A surface built largely from glycine-rich loops poses an awkward chemical problem: it offers few large side chains to grip, and its exposed backbone groups must give up water when a partner covers them. The target here, ATPase P from Paenibacillus, presents such a site, bordered by charged residues.

The target sequence, which may represent a single domain, is: MENKEVKIAIDGMGCKSCVAKIEKAVASVQGAEGTVDFGEKTALITAQDNSSSDEALDAIRKLGYGVSVLA

The starting design is a helical minibinder of 89 residues: SRRLEREIYEVNNEIYEAMPEAFREEFHRINARLFYVIDRKLREGRLSDREQRELIRMMREIRRRLREGGDPREALEALRRILRRVRAD

Here is the predicted structure of the unmutated complex.
Amino acid sequence: MENKEVKIAIDGMGCKSCVAKIEKAVASVQGAEGTVDFGEKTALITAQDNSSSDEALDAIRKLGYGVSVLA
Amino acid sequence: SRRLEREIYEVNNEIYEAMPEAFREEFHRINARLFYVIDRKLREGRLSDREQRELIRMMREIRRRLREGGDPREALEALRRILRRVRAD
Repeated sequence: MENKEVKIAIDGMGCKSCVAKIEKAVASVQGAEGTVDFGEKTALITAQDNSSSDEALDAIRKLGYGVSVLA
Repeated sequence: SRRLEREIYEVNNEIYEAMPEAFREEFHRINARLFYVIDRKLREGRLSDREQRELIRMMREIRRRLREGGDPREALEALRRILRRVRAD
């Protein structure tokens, strides 16, 4: 059940190998998944609720990346 | 410029591809710190085209040495020097 999308900017993605790390970390959060756009340095986070969305953003931050919510 | 920005990431990805597997975890740790600074500077307009070309030149040298069979520890150290340099600005 997917009822929230959040677009974020990610700082620290220097090479494509980080895409899999980030997507895996987001997928480990119950009720969340993410698709990274390496070229734009963004990700689209899809989550069942706000709590899952916040956890997904935190999971990315715990890997050492900067996360900013876009408009 | 957008072309120079794309080149920075393209060369960095090629460094990763040239890095032996045993050194890729250390590469990732350095790289996250380095690109955290670079990404912020690019977004804030604080990295000129001249600075981007200089960064590209340094990274191309690292790639060249790795492709020629150079010591991966030296490549990682060169990346650390670039990190210190971009943080000093």

Every structure and every statement about binding below comes from computation, not from measurement.

Two binder helices form the starting interface. On helix 1, Y9 lies against target G14, F38 and K41, while N12 and N13 hydrogen-bond to the backbone of target G14 and K16, respectively, and Y16 covers target C15 and S17. On helix 2, H28 hydrogen-bonds to target S17, F35 rests on target G12 and G14, and Y36, D39 and R43 gather around target D11. Each substitution is made in the binder and judged against the running best, initially the starting design.

A32Q, in helix 2, is predicted to boost binding greatly. The alanine only grazes target G12 and Y65, whereas glutamine reaches far enough to lie against G64 and Y65 and hydrogen-bond to the backbone of L63. Its amide plausibly supplies a partner for exposed backbone while the longer chain fills a gap. This design becomes the running best.

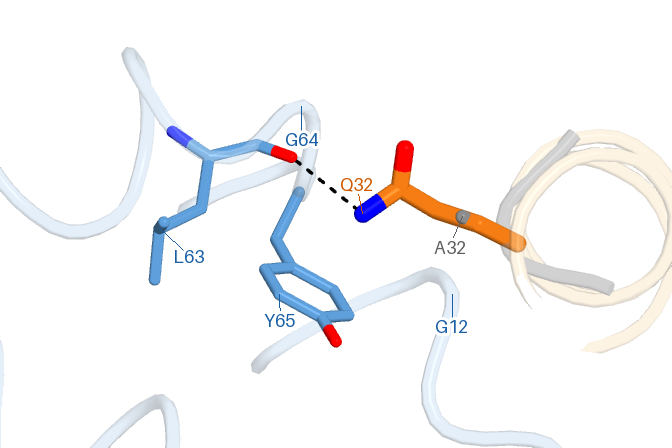
A32Q is shown with the old side chain in gray, the new one in orange and target G12, L63, G64 and Y65 in blue. Here and below, any dashes link polar atoms that lie close in one sampled model; the text goes by what most predictions agree on, which may be fewer bonds.

A78S leaves predicted binding about the same. The position lies in helix 4, where neither alanine nor serine keeps any contact with the target, so the added hydroxyl has no evident role at the interface. The running best retains A78.

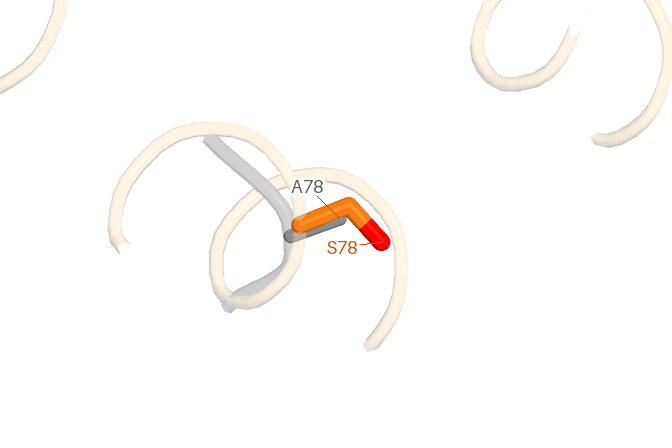
A78S is shown with no target residue close enough to be drawn.

For N12Y, the predicted effect is strongly negative. Asparagine at this helix 1 position hydrogen-bonds to the backbone of target G14. The variant cannot be placed reliably on the target, so its contacts are unknown, but a bulky ring may fit poorly where a short amide approaches the loop so closely. N12 stays.

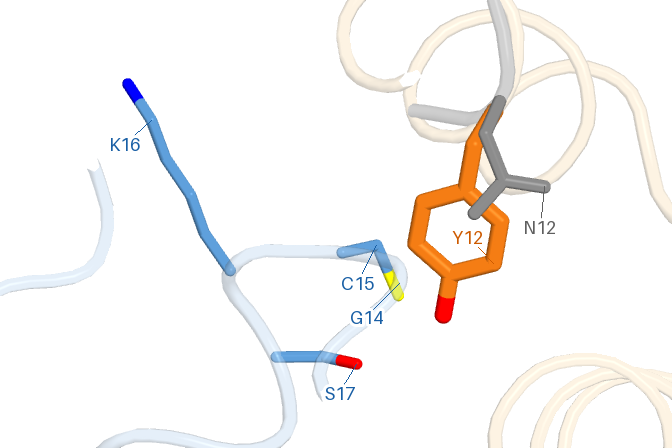
N12Y is laid onto the earlier design's pose, beside target G14, C15, K16 and S17.

Y36K is expected to help. On helix 2, the tyrosine lies against target D11, Y65 and G66; lysine instead contacts D11 and G12 and hydrogen-bonds to the backbone of G64. A flexible chain ending in a donor seems well suited to this loop. Its positive charge may also be welcome near D11, although no salt bridge is modelled. K36 joins Q32 in the running best.

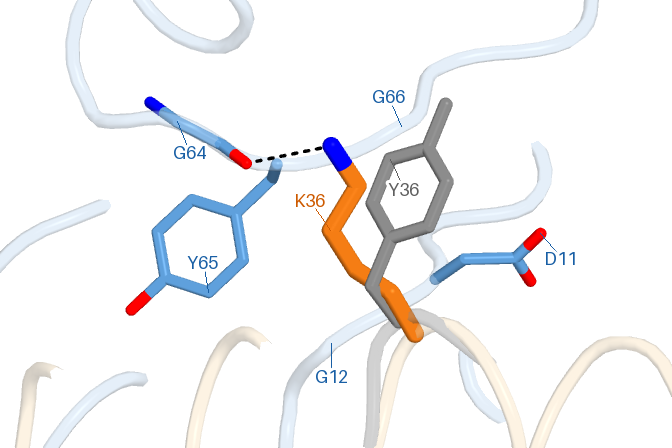
Y36K appears with target D11, G12, G64, Y65 and G66.

The F35Q design is predicted to bind far worse and is discarded. Both side chains sit against target G12 and G14, so the identity of the partners does not explain the loss. A reasonable inference is that the flat phenyl ring covers the bare glycine backbone more effectively than a flexible, polar glutamine can.

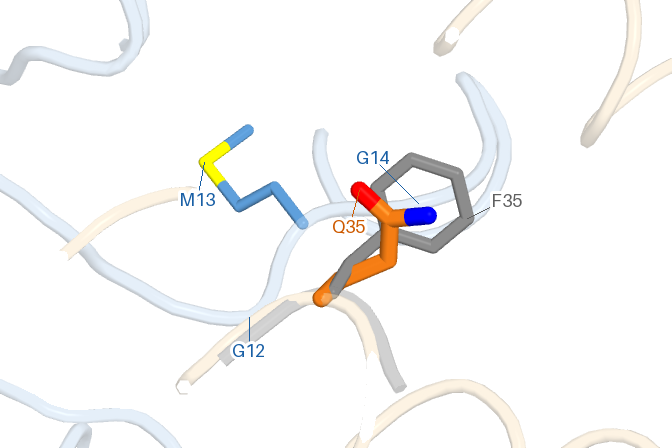
F35Q is drawn beside target G12, M13 and G14.

With F35Y, predicted binding is essentially unchanged. Tyrosine preserves the contacts with target G12 and G14, although a salt bridge between binder R2 and target E40 disappears elsewhere. Taken with the glutamine result, this suggests that the aromatic ring matters and that a hydroxyl on it is merely tolerated. F35 is retained.

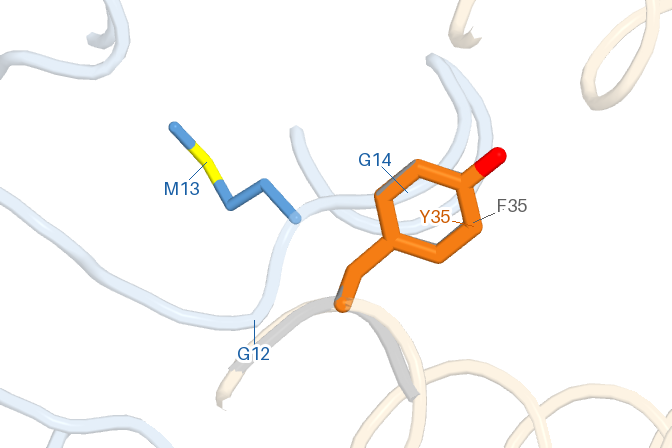
F35Y is drawn beside target G12, M13 and G14.

D39E, further along helix 2, is expected neither to help nor to hurt. Like aspartate, glutamate hydrogen-bonds to the backbone of target G12 and holds a negative charge near D11, though it no longer rests against that residue. Elsewhere, binder H28 gains contact with target K21, binder K36 trades target G12 for Y65, and the R2 salt bridge is lost. The longer acid apparently keeps both the bond and the likely repulsion, and D39 stays.

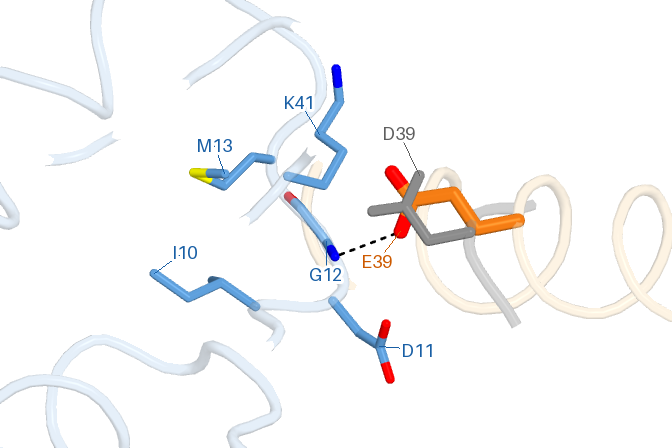
D39E is shown among target I10, D11, G12, M13 and K41.

K36F is predicted to impair binding. Phenylalanine touches target D11 and G66, much as the original tyrosine does, and gives up lysine's contact with G12 and its hydrogen bond to the G64 backbone. A new contact between binder F27 and target C15 does not make up the difference. Both aromatic residues thus trail lysine, consistent with a preference for a charged donor, and K36 is kept.

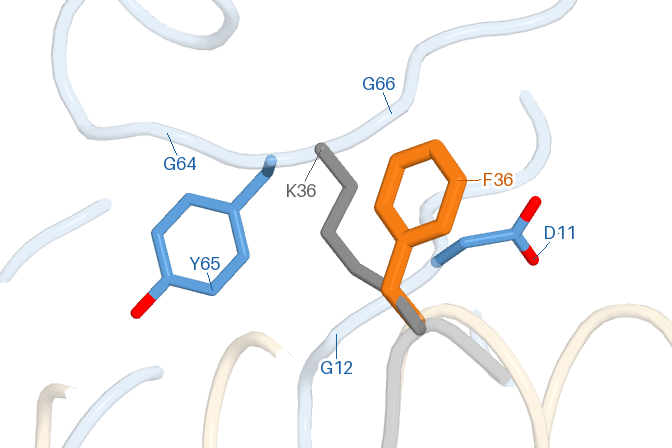
K36F appears with target D11, G12, G64, Y65 and G66.

R43H is predicted to diminish binding. Arginine reaches from helix 2 to form a salt bridge with target D11, while histidine makes no lasting contact with the target. Being shorter and mostly uncharged at neutral pH, histidine probably lacks both the reach and the charge for this pairing. R43 remains.

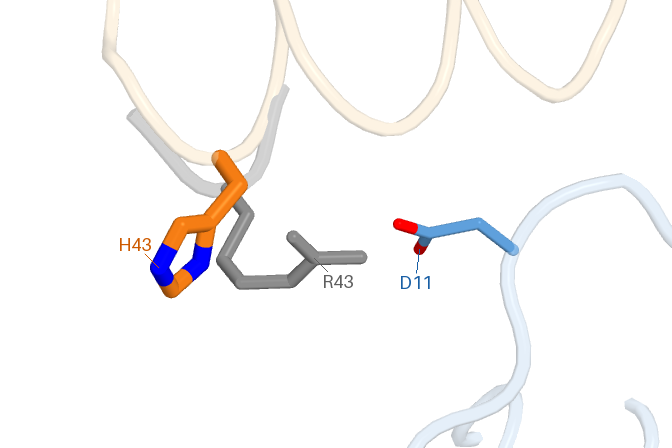
R43H is shown near target D11.

Q32H is expected to hurt considerably. Histidine still lies against target G64 and Y65, but its backbone hydrogen bond goes to G64 instead of L63. So modest a shift does not fully explain so large a loss; perhaps the rigid ring cannot reproduce the geometry of glutamine's amide. The substitution is not carried forward.

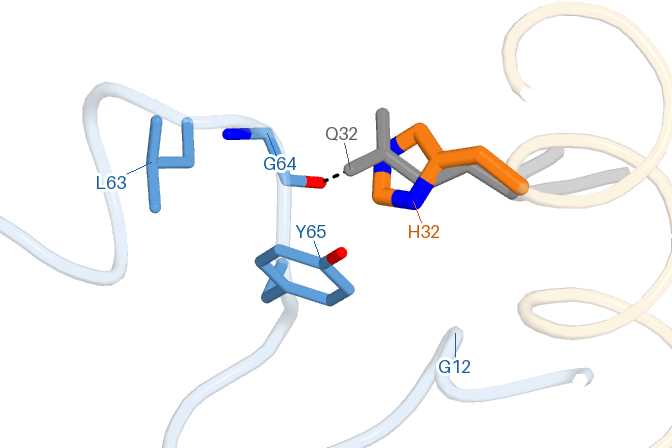
Q32H is drawn with target G12, L63, G64 and Y65.

The predicted effect of Q32D is strongly negative. No dependable bound arrangement emerges to compare with glutamine's contacts at target L63, G64 and Y65. Aspartate is shorter, cannot ordinarily donate a side-chain hydrogen bond and carries a charge that is costly to bury, any of which might contribute. Q32 stays.

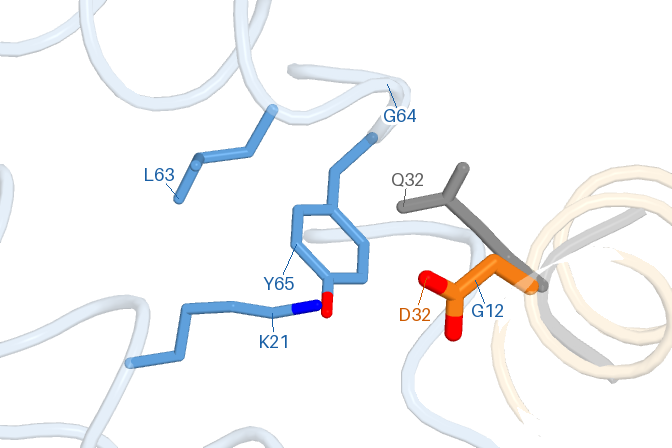
Q32D is drawn with target G12, K21, L63, G64 and Y65.

N12L is predicted to impair binding severely. Leucine is close to asparagine in size but cannot make its hydrogen bond to the backbone of target G14, and the variant's placement on the target is uncertain. Since leucine and tyrosine both fare badly, loss of the amide is a likelier common cause than bulk alone. N12 is retained.

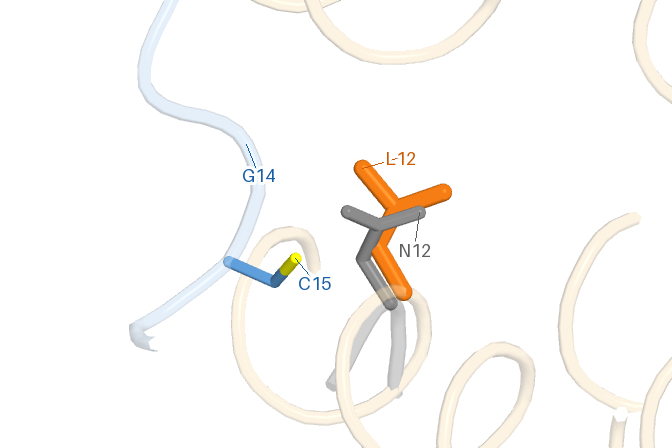
N12L is laid onto the earlier design's pose, beside target G14 and C15.

Q32A, which restores the starting residue, is predicted to diminish binding. Alanine here touches target G64 and Y65 but loses the hydrogen bond to L63. Binder K36 also loses its bond to target G64, and R2 its salt bridge, while binder H28 gains contacts with target S17 and K21, and K36 with Y65. Glutamine, which is kept, may therefore both bond to the loop and help position its neighbor K36.

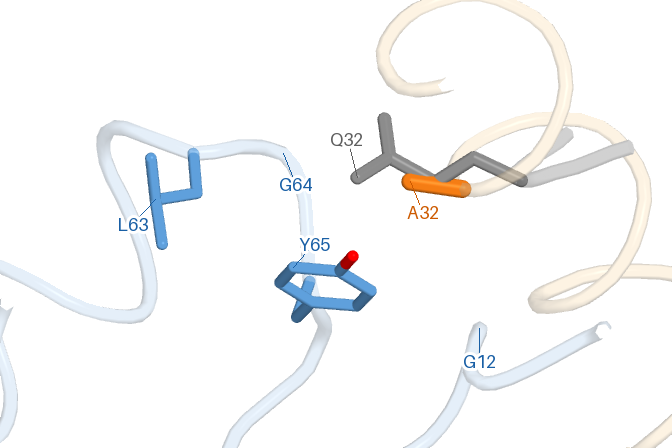
Q32A is shown with target G12, L63, G64 and Y65.

H28T has no appreciable predicted effect. Although this helix 2 histidine hydrogen-bonds to target S17 in the starting design, in the running best it only brushes C18, K21 and Y65. Threonine makes no persistent contact, but there seems to be little to lose. The running best keeps H28.

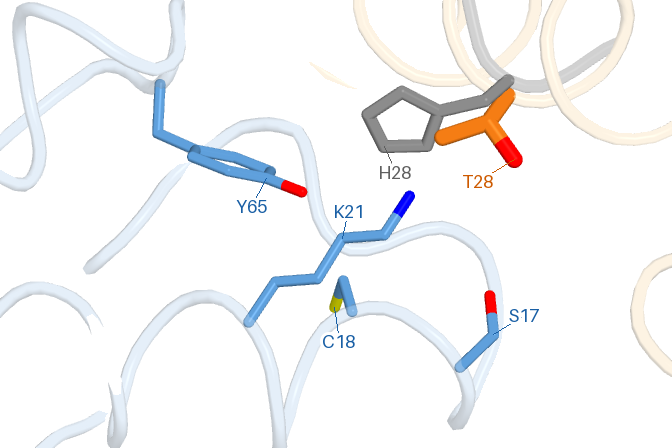
H28T appears with target S17, C18, K21 and Y65.

The R40V design is predicted to bind about as well as the running best. Arginine at this helix 2 position has only marginal contact with target D11, and valine settles against the same residue. In this background the charge at position 40 appears dispensable, but valine brings no clear gain and is not adopted.

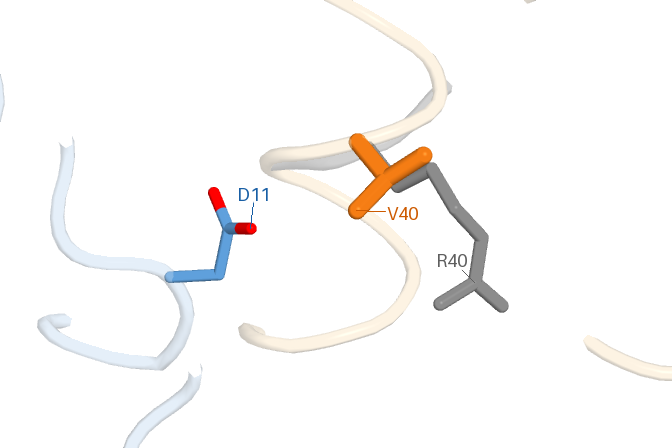
R40V is shown near target D11.

For D39R, the predicted effect is neutral despite the charge reversal. Arginine removes the like-charge pairing with target D11 but gives up the contact with that residue and the hydrogen bond to the G12 backbone, lying against K41 instead. Binder K36 gains contact with target Y65, and the R2 salt bridge is lost. Relief of repulsion may roughly offset the missing bonds. D39 remains.

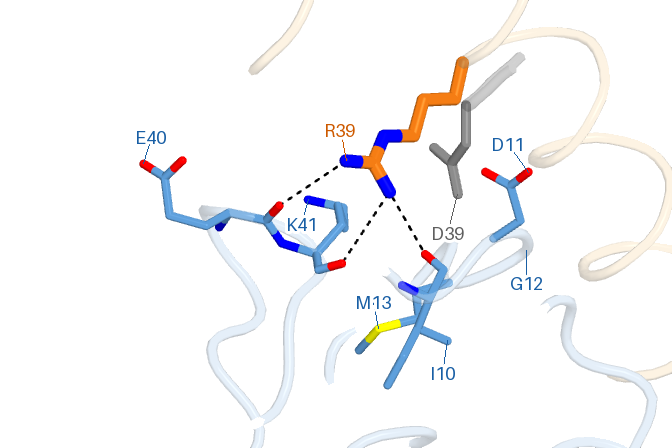
D39R is drawn among target I10, D11, G12, M13, E40 and K41.

Y9H, in helix 1, is expected to hurt. Tyrosine spans target G14, F38 and K41, whereas histidine keeps G14 and K41 but no longer reaches F38. The smaller, more polar ring probably forfeits useful packing against one of the few large hydrophobic groups at the site. Y9 is kept.

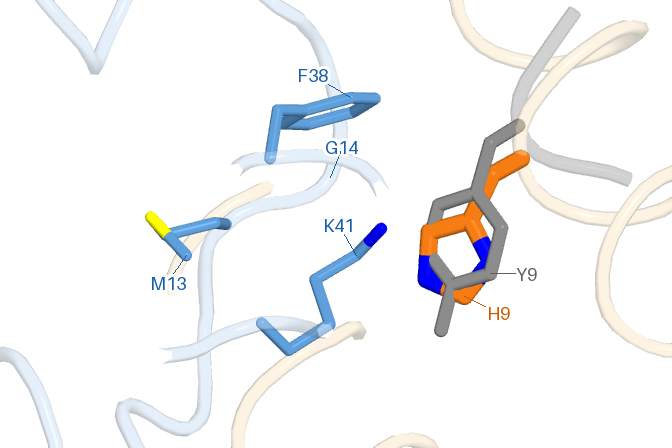
Y9H appears with target M13, G14, F38 and K41.

Y16E is predicted to improve binding. Tyrosine on helix 1 simply rests against target C15 and S17; glutamate keeps the C15 contact and forms a hydrogen bond with S17. Binder F27 also comes into contact with target C15. A carboxylate is a good acceptor for a serine hydroxyl, which may account for the gain together with the added packing. E16 enters the running best alongside Q32 and K36.

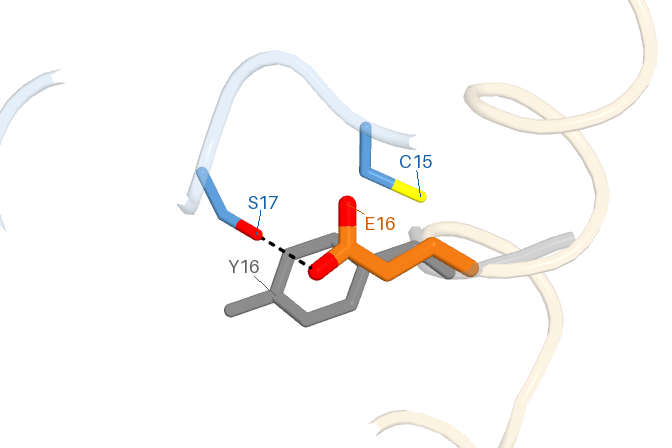
Y16E is shown beside target C15 and S17.

The D39F design is predicted to bind much worse and is set aside. Aspartate in the running best now hydrogen-bonds to the backbone of both target G12 and M13. Phenylalanine lies against D11 and K41 and makes neither bond. Binder F35 also loses a backbone-to-backbone bond with target G12, and R43 its contact with target A9, although K36 gains one with Y65. Since arginine is tolerated without a backbone bond, albeit before Y16E, the loss may also reflect a rigid, nonpolar ring disturbing a charged neighborhood.

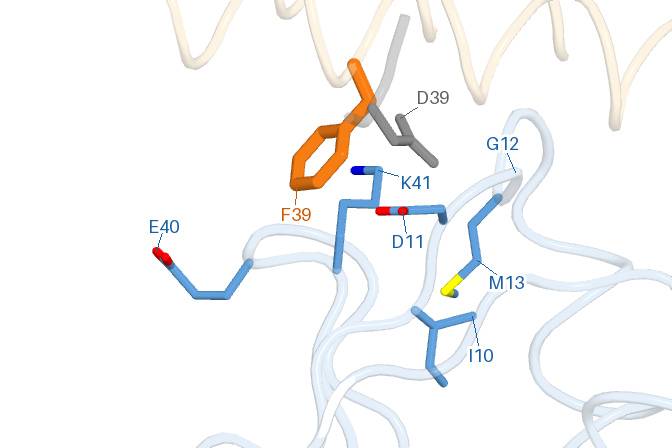
D39F is drawn among target I10, D11, G12, M13, E40 and K41.

The best design overall is A32Q+Y36K+Y16E, which is predicted to bind far better than the starting design and has a confidently modelled interface.

Its sequence is: SRRLEREIYEVNNEIEEAMPEAFREEFHRINQRLFKVIDRKLREGRLSDREQRELIRMMREIRRRLREGGDPREALEALRRILRRVRAD

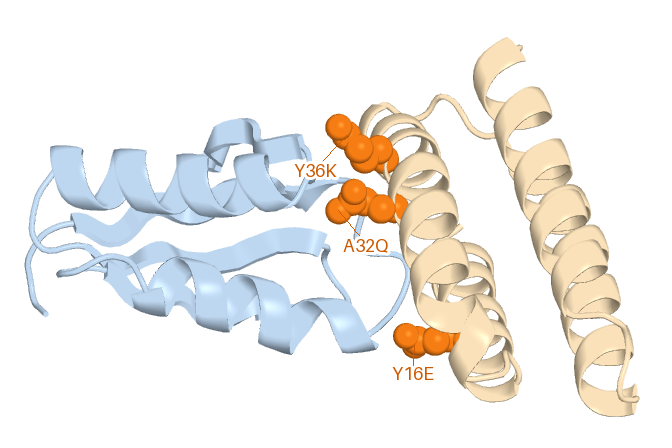
The whole final complex is shown with the target in pale blue, the binder in pale orange and the side chains that differ from the start as orange spheres.

Above all, the predictions favor polar side chains of the appropriate length and shape to hydrogen-bond with the target's exposed backbone. Binder N12 serves target G14, Q32 serves L63 and K36 serves G64, and every alternative tried at these positions is predicted to bind worse. Binder N13 makes a similar bond to target K16, though its importance is untested, and E16 extends the pattern to target S17. Aromatic rings are favored at two places: phenylalanine or tyrosine at binder position 35, over target G12 and G14, and tyrosine at position 9, where it reaches target F38.

Around target D11, the predictions favor a long, positive side chain at binder position 43 and accept aspartate, glutamate or arginine at position 39. Binder R40 and R2 form salt bridges with target D11 and E40 in the final model, but earlier designs do without either at little apparent cost, and positions 28 and 78 are indifferent to the substitutions tried. The changes to avoid are replacing the amides at binder positions 12 and 32, removing the ring at 35 or shrinking it at 9, exchanging R43 for a short neutral residue, and placing phenylalanine at 36 or 39, where this target is predicted to prefer a charged partner.